The target was the citrate-binding protein of the rubber tree, Hevea brasiliensis. Its site combined strands bearing polar and aromatic side chains with loops carrying several basic residues.

Target sequence: DPTDGFTEVPLTEDNFVIQKPYDKPLNDRYSYKNGIRRLWVYENDKPFKVGSPTRPRTEIRIKGHDYSSGVWQFEGQVHVPEGTSGVTVMQVFGAVNKATALQLRVYNGDLKSYKSNSVATDIYNKWLRVNVIHKVGKGEITVFINGQQKLVVNDDGPAEHYFKCGVYAAPDGSSNYMESRWKNIKLYKSDNK

Starting minibinder, 63 residues: NLEELKEKRDIVKMMLHIIEEMMEEAKRRGASSEIQGILEYIFDFLMDILQDLELYIDDEKNK

In silico complex, binder last:
């Protein structure tokens, strides 16, 4: 199991900071009911910050546990409804001379690293367990789907890092409506790596 | 096109370097938490733009 040898880092609601279209009240793009966090956005929504030229998002930024060393792990279960495409659902933020070290995107029912490496297929309308291990000292990120290792990539060098999940519209090819549902979001740290 | 996107990315990276230097200087001079917060906001604003540009660049490379 990808969590073997890891210690859970407790999270509270204060750690789940929602980045959303600046002109929308929270409940217009986010809900948390029965243990499930629903995050959605429309392609024509405003960006997160006033005046920004960036694509719209509704994302959880996990705050309070930014890291620049050690071995850290994100865990969560994601459900993407059919019809959602052209969207990032999970990220490792921070890299040398780059903004992100990893993005998991959904295109037509396929989960990919950016637009290239396939991680899982036929993902619509079911829950997937996602585990992402970042070994900062090795510059290595490993992605697990349902407990199976699917991808190993380089993190592109040291930086201050954090995890995000939700929906963030890709440059082109985004569906009009984009949604992801997340449950059992957990953070882990390894003491020995 | 890819060259234009790379030019914009390089400009944003230059702006980020400038902001990082300002943030470090503000810390060294013991600037108020308000001033440091404003610099952090600008940094986050520019990082968000860089993220977007990198997505566009990646998409162009994988056509």
């Amino acid at each position: 199991d990808p969590t073997d040898g890891f210690t859970e880092v407790p999270l509270t609601e204060d750690n789940f900071v929602i980045q959303k279209p600046y002109d929308k009240p929270l409940n217009d793009r986010y809900s948390y009911k029965n243990g499930i966090r629903r995050l959605w956005v429309y392609e024509n929504d405003k960006p997160f910050k006033v005046g920004s030229p960036t694509r719209p998002r509704t994302e959880i930024r996990i705050k309070g546990h930014d890291y620049s060393s050690g071995v850290w792990q994100f865990e969560g279960q994601v459900h993407v409804p059919e019809g959602t495409s052209g969207v990032t659902v999970m990220q490792v933020f921070g890299a040398v001379n780059k903004a992100t070290a990893l993005q998991l995107r959904v295109y037509n029912g396929d989960l990919k690293s950016y637009k290239s490496n396939s991680v899982a297929t036929d993902i619509y309308n079911k829950w997937l367990r996602v585990n992402v291990i970042h070994k900062v000292g090795k510059g290595e990120i490993t992605v697990f789907i349902n407990g199976q290792q699917k991808l190993v990539v380089n993190d592109d060098g040291p930086a201050e890092h954090y995890f995000k999940c939700g929906v963030y519209a890709a440059p082109d090819g985004s569906s009009n409506y984009m949604e992801s549902r997340w449950k059992n979001i957990k953070l882990y740290k390894s003491d020995n790596k | 096109n890819l060259e234009e996107l790379k030019e914009k990315r390089d400009i944003v990276k230059m702006m980020l370097h400038i902001i990082e230097e300002m943030m470090e200087e503000a810390k060294r001079r013991g600037a108020s938490s308000e001033i440091q917060g404003i610099l952090e906001y600008i940094f986050d604003f520019l990082m968000d733009i860089l993220q977007d540009l990198e997505l566009y660049i990646d998409d162009e490379k994988n056509k």

All structures and binding effects described here were computed rather than measured.

The starting binder engaged mainly through its second helix. Its Y41, F45 and I49 lay along target loop residues 49 to 53, its M47 and Q51 rested on target F93 and A99, and its D48 and D59 formed salt bridges with target R57 and R105, respectively.

The first trial, F45->W, D48->T, D52->Q and L55->I, was a large predicted regression from the starting design. The binder could not be placed with confidence. Two acids had been removed, D48 from beside target R57 and D52 from hydrogen bonds to target Y168 and the R55 backbone. Losing them at a basic site may have mattered, though no replacement was isolated.

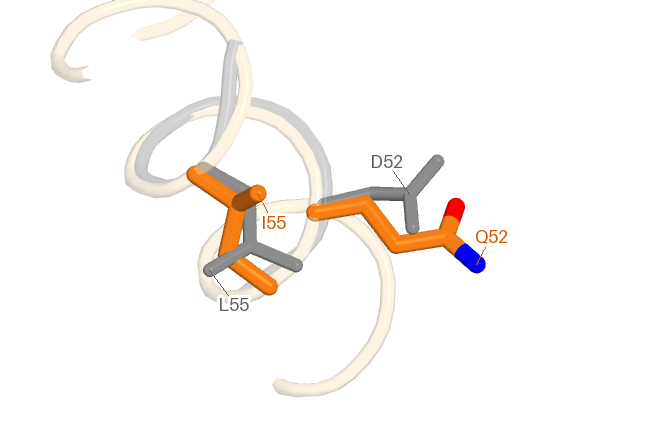
L55->I and D52->Q, with the old binder laid onto the new pose (old side chains gray, new ones orange, and target residues, wherever drawn, blue). Only one of the repeated predictions is pictured each time, with dashes for its possible hydrogen bonds; the text counts only contacts that most of the models share.

When H17->Y, Q51->N and L55->N were made in the starting design, predicted binding rose sharply, and this variant became the current lead. N51 kept the hydrogen bond to target Q91 and added one to Q103. Where leucine had only packed, N55 hydrogen-bonded to target Q103 and R105. Y17 made no steady contact, so the short amides, well matched to these polar strands, were the likelier contributors.

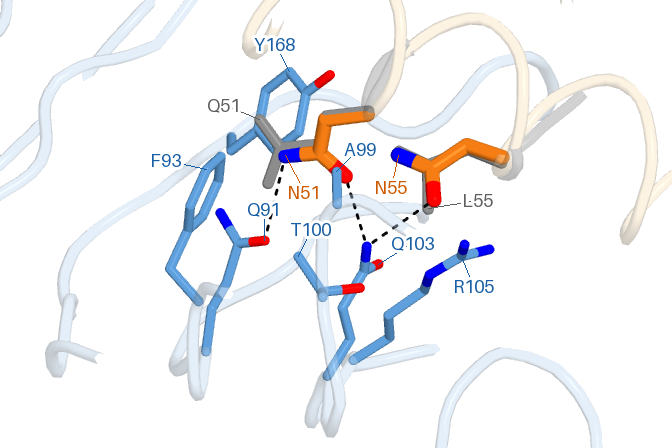
Q51->N and L55->N among target Q91, F93, Q103, R105 and Y168.

Upon K13->R and Y56->E, the complex was predicted to form slightly more readily, and both replacements were carried forward. R13 bonded to the backbone of target N97 just as lysine had. E56 still lay against target R55 and P171 but added a salt bridge to R55, as did binder D52. Better charge pairing plausibly explained the small gain.

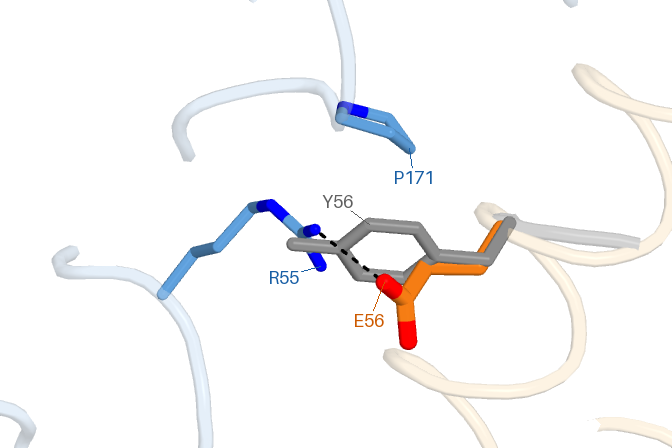
Y56->E beside target R55 and P171.

The combination of Y41->D, F45->V, D52->S and D58->E appeared to hurt predicted binding severely. No reliable pose emerged. The current lead had laid both aromatic rings against target K49 and used D52 to hold target R55 and Y168, and the smaller side chains probably could not maintain these contacts.

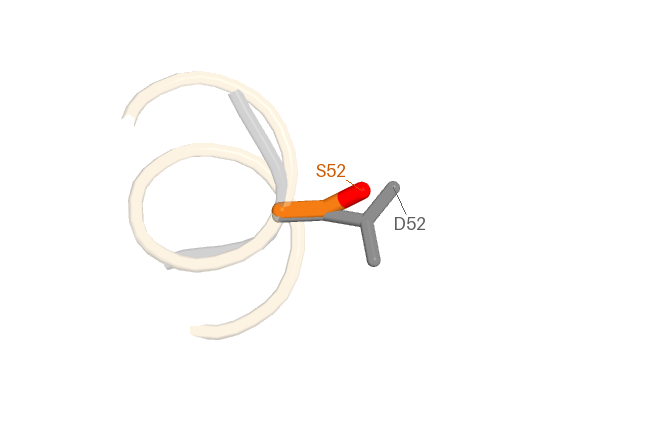
D52->S, with the old binder laid onto the new pose.

The modeled complex suggested that F45->Y, D48->G, N51->Q and D58->Y loosened binding relative to the current lead. G48 gave up the salt bridge to target K49, and glycine also tends to destabilize helices. Q51 bonded to target R57, Q91 and T100 but no longer to Q103. A new hydrogen bond from Y45 to the target G51 backbone and packing of Y58 on target Y114 did not rescue the set.

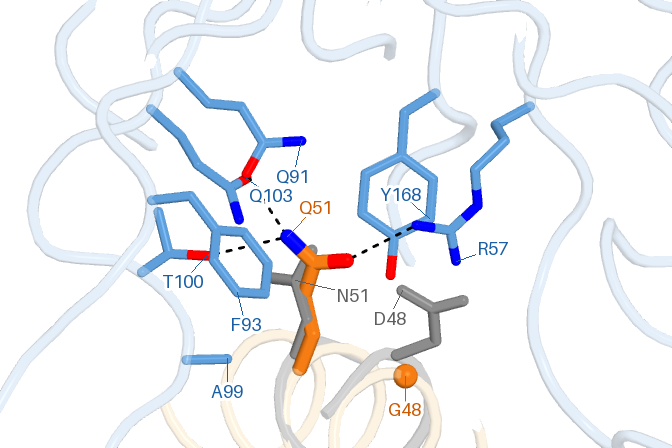
N51->Q and D48->G with target R57, Q91, T100 and Q103.

The trial of E21->A, E24->K and E56->Y gave essentially no predicted change, and the current lead was retained. Neither first-helix position had steady contact with the target. Both salt bridges to target R55 and the hydrogen bonds of binder N51 disappeared, while binder D58 gained a bridge to target R105. The contacts did not readily explain why these losses cost so little.

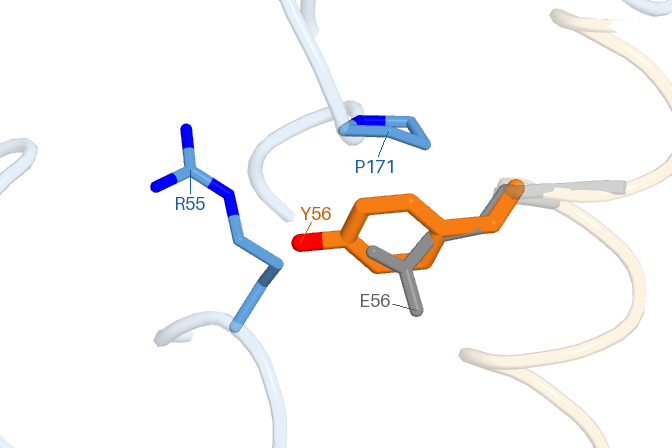
E56->Y beside target R55 and P171.

With D48->P, I49->V and N51->Q, predicted binding went down. P48 touched target F48 instead of pairing with target K49, and proline, lacking a backbone amide hydrogen, may have strained the helix. V49 preserved the packing on target P53 and T54, whereas Q51 again exchanged its bond to target Q103 for bonds to R57 and T100.

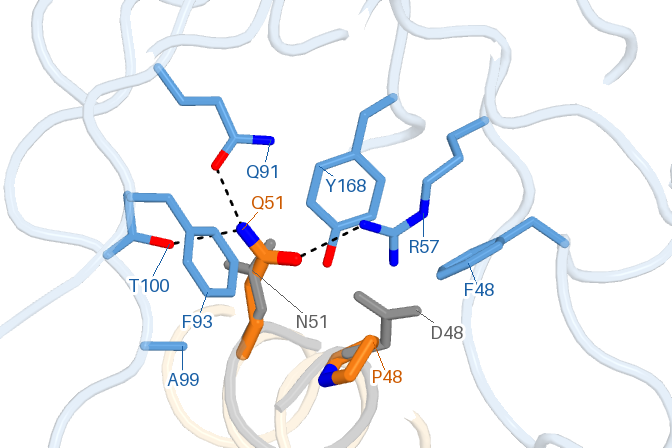
N51->Q and D48->P with target F48, R57, Q91 and T100.

After N51->L, E54->F, N55->Q and E56->D, the complex was predicted to form far less readily. Its geometry was too uncertain to assign contacts. All four original residues had made polar interactions, with target Q91, Q103, R105, R55 and the A99 backbone. Leucine could not supply the side-chain hydrogen bonds of N51, and the altered lengths at binder positions 55 and 56 may have misaligned others.

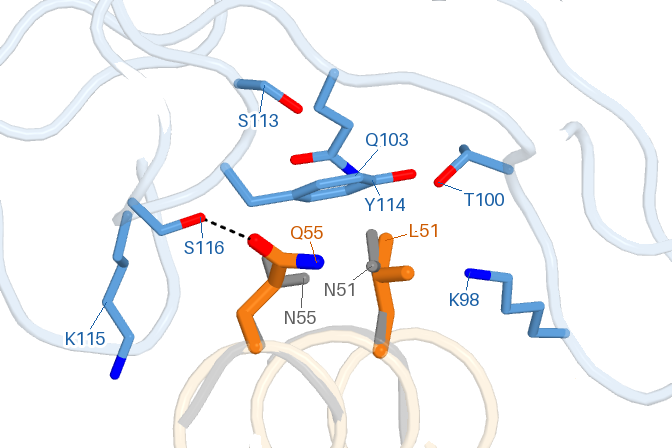
N51->L and N55->Q near target T100, Q103, Y114 and K115, with the old binder laid onto the new pose.

The pair R13->H and K63->N seemed to weaken computed binding. H13 retained the contacts with target N97, but N63, at the binder's C-terminus, lost a salt bridge to target D172. Binder E56 also parted from target R55, so the decline may have reflected weaker electrostatic attraction.

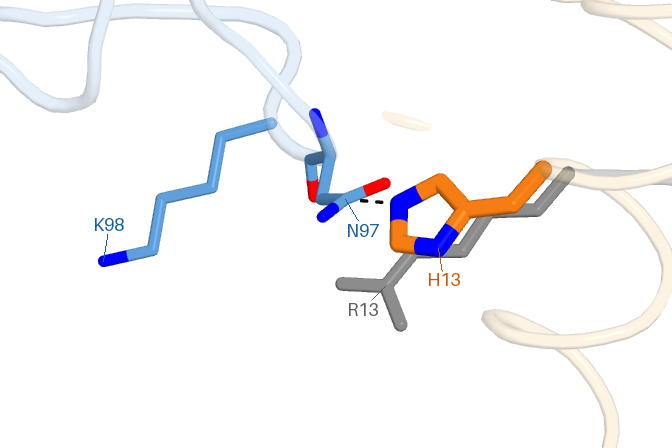
R13->H beside target N97 and K98.

Modeling indicated that N51->E, N55->L and E56->R greatly loosened binding. No dependable arrangement was found. The set removed both amides that had bonded to target Q103 and put a positive charge where glutamate had paired with target R55, either of which could have contributed.

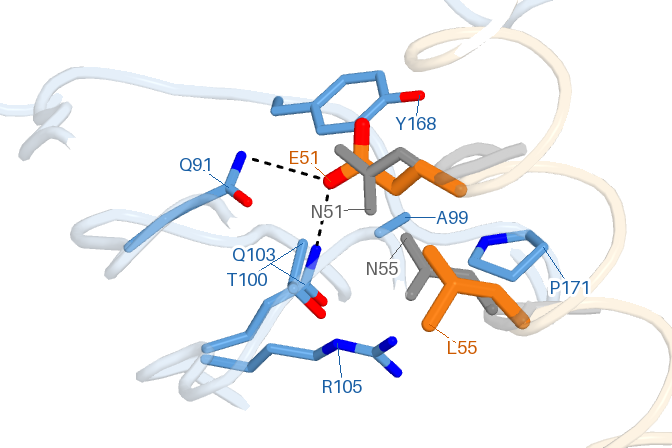
N51->E and N55->L with target Q91, Q103, R105 and P171.

The trial of R13->S and D48->Y marked a large predicted decline from the current lead. The binder's position was left unresolved. Serine was probably too short to reach target N97, and tyrosine put a bulky neutral ring in place of the acid that had paired with target K49.

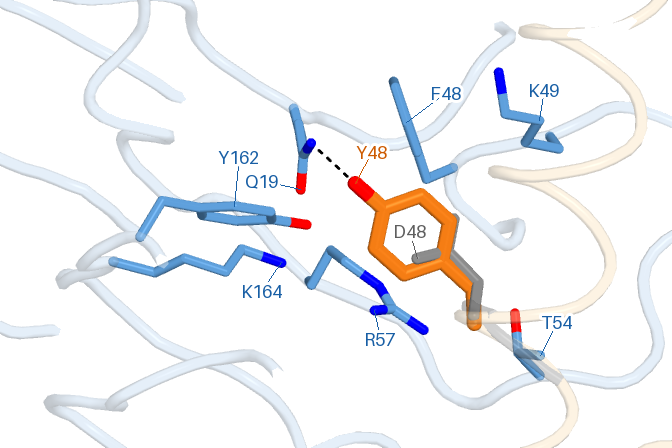
D48->Y with target Q19, F48, K49, T54 and R57.

When D48->Y was instead combined with N55->F, predicted binding fell steeply. Again there was no trustworthy pose. Phenylalanine could not reproduce the hydrogen bonds to target Q103 and R105. Two poor results cast suspicion on tyrosine at binder position 48, although it was never tested alone.

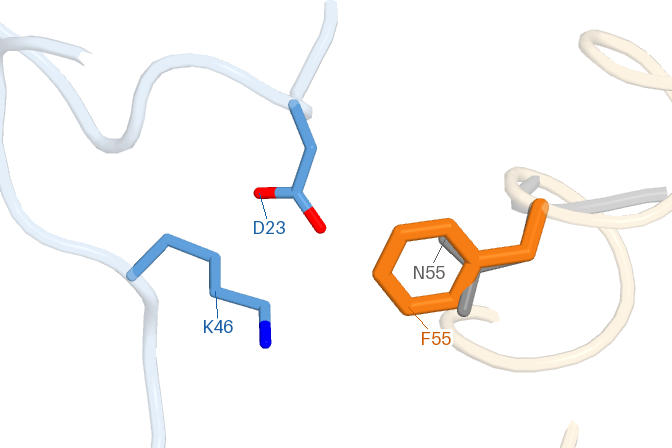
N55->F near target D23 and K46, with the old binder laid onto the new pose.

Upon I38->T, F43->H, D44->E and D58->Y, the complex was predicted to form more readily, and all four replacements entered the current lead. D44 had only grazed target K49, whereas the longer E44 formed a salt bridge with it and a hydrogen bond with target Q19. Y58 settled against target Y114 and K115, where aspartate had made scant contact. These gains presumably outweighed the loss of the salt bridges made by binder D48 and K63. Binder positions 38 and 43 had no steady target contact before or after.

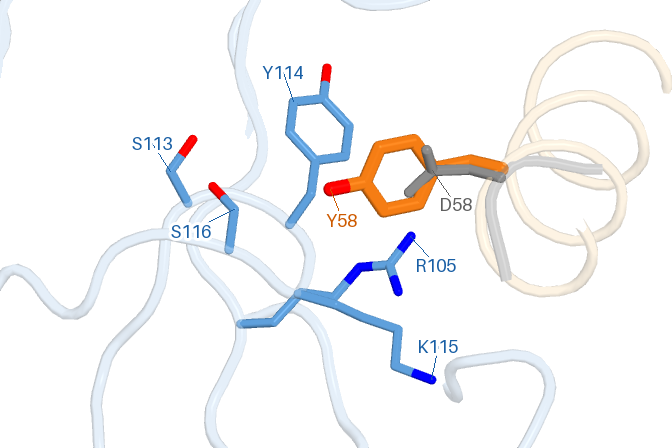
D58->Y with target R105, Y114 and K115.

The set E34->F, E40->K and N55->A appeared to harm predicted binding greatly. A55 barely reached target Q103 and R105 and could not replace the amide's hydrogen bonds. K40 brought a like charge near the target's K63, and binder E44 lost its hold on target Q19 and K49, while F34 had no lasting contact. Lost bonds and repulsion may both have played a part.

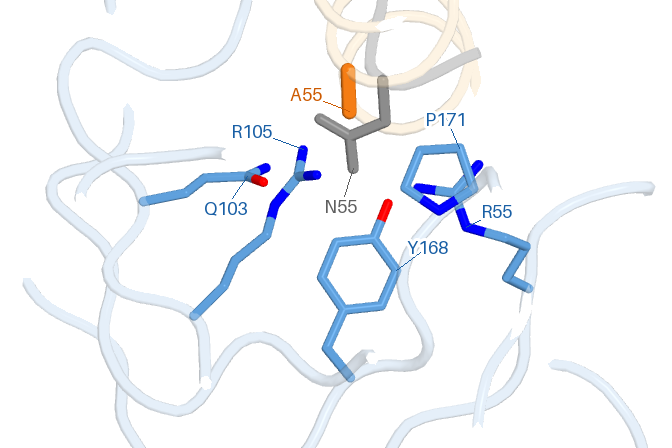
N55->A with target R55, Q103, R105, Y168 and P171.

The modeled complex suggested that E56->R and Y58->E loosened binding slightly. R56 still touched target P171, but neither it nor binder D52 formed a salt bridge with target R55, and E58 gave up the packing on target Y114 and K115. The modest penalty implied that these contacts were refinements, and that the earlier large loss involving E56->R owed more to the accompanying replacements at binder positions 51 and 55.

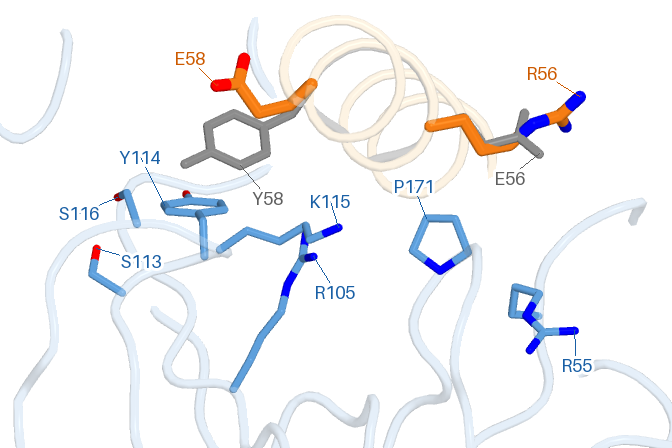
E56->R and Y58->E with target R55, Y114, K115 and P171.

The best design overall came from the thirteenth trial and was predicted to bind far better than the start, with a confidently modeled interface. It carried K13->R, H17->Y, I38->T, F43->H, D44->E, Q51->N, L55->N, Y56->E and D58->Y.

Final sequence: NLEELKEKRDIVRMMLYIIEEMMEEAKRRGASSEIQGTLEYIHEFLMDILNDLENEIYDEKNK

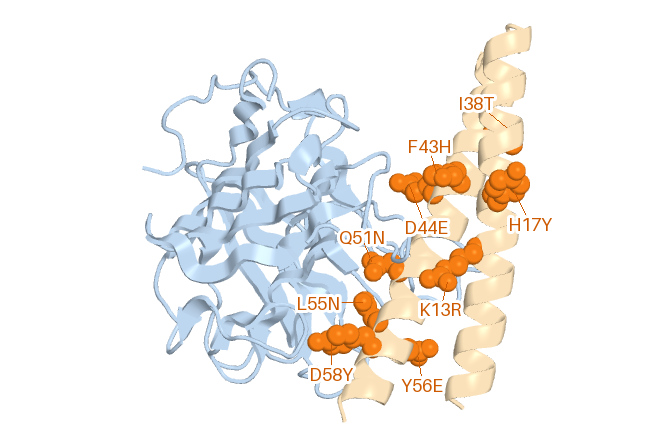
The final complex, with the target pale blue, the binder pale orange and side chains that differ from the start as orange spheres.

Taken together, the predictions favored a helix with short amides at binder positions 51 and 55, bonding to target Q91, Q103 and R105. Around them they favored acids facing basic residues: binder E44 at target K49, D52 and less critically E56 at target R55, and D59 at target R105. Aromatic or hydrophobic side chains at binder positions 41, 45, 47, 49, 50 and 58 supplied packing, while binder R13 and E54 bonded to the target backbone at N97 and A99. Because replacements came in groups, individual preferences remained inferences. With that caution, the predictions argued against sets that replaced either asparagine, removed the acid at binder position 52, put glycine, proline or tyrosine at binder position 48, or brought positive charge near the target's basic side chains.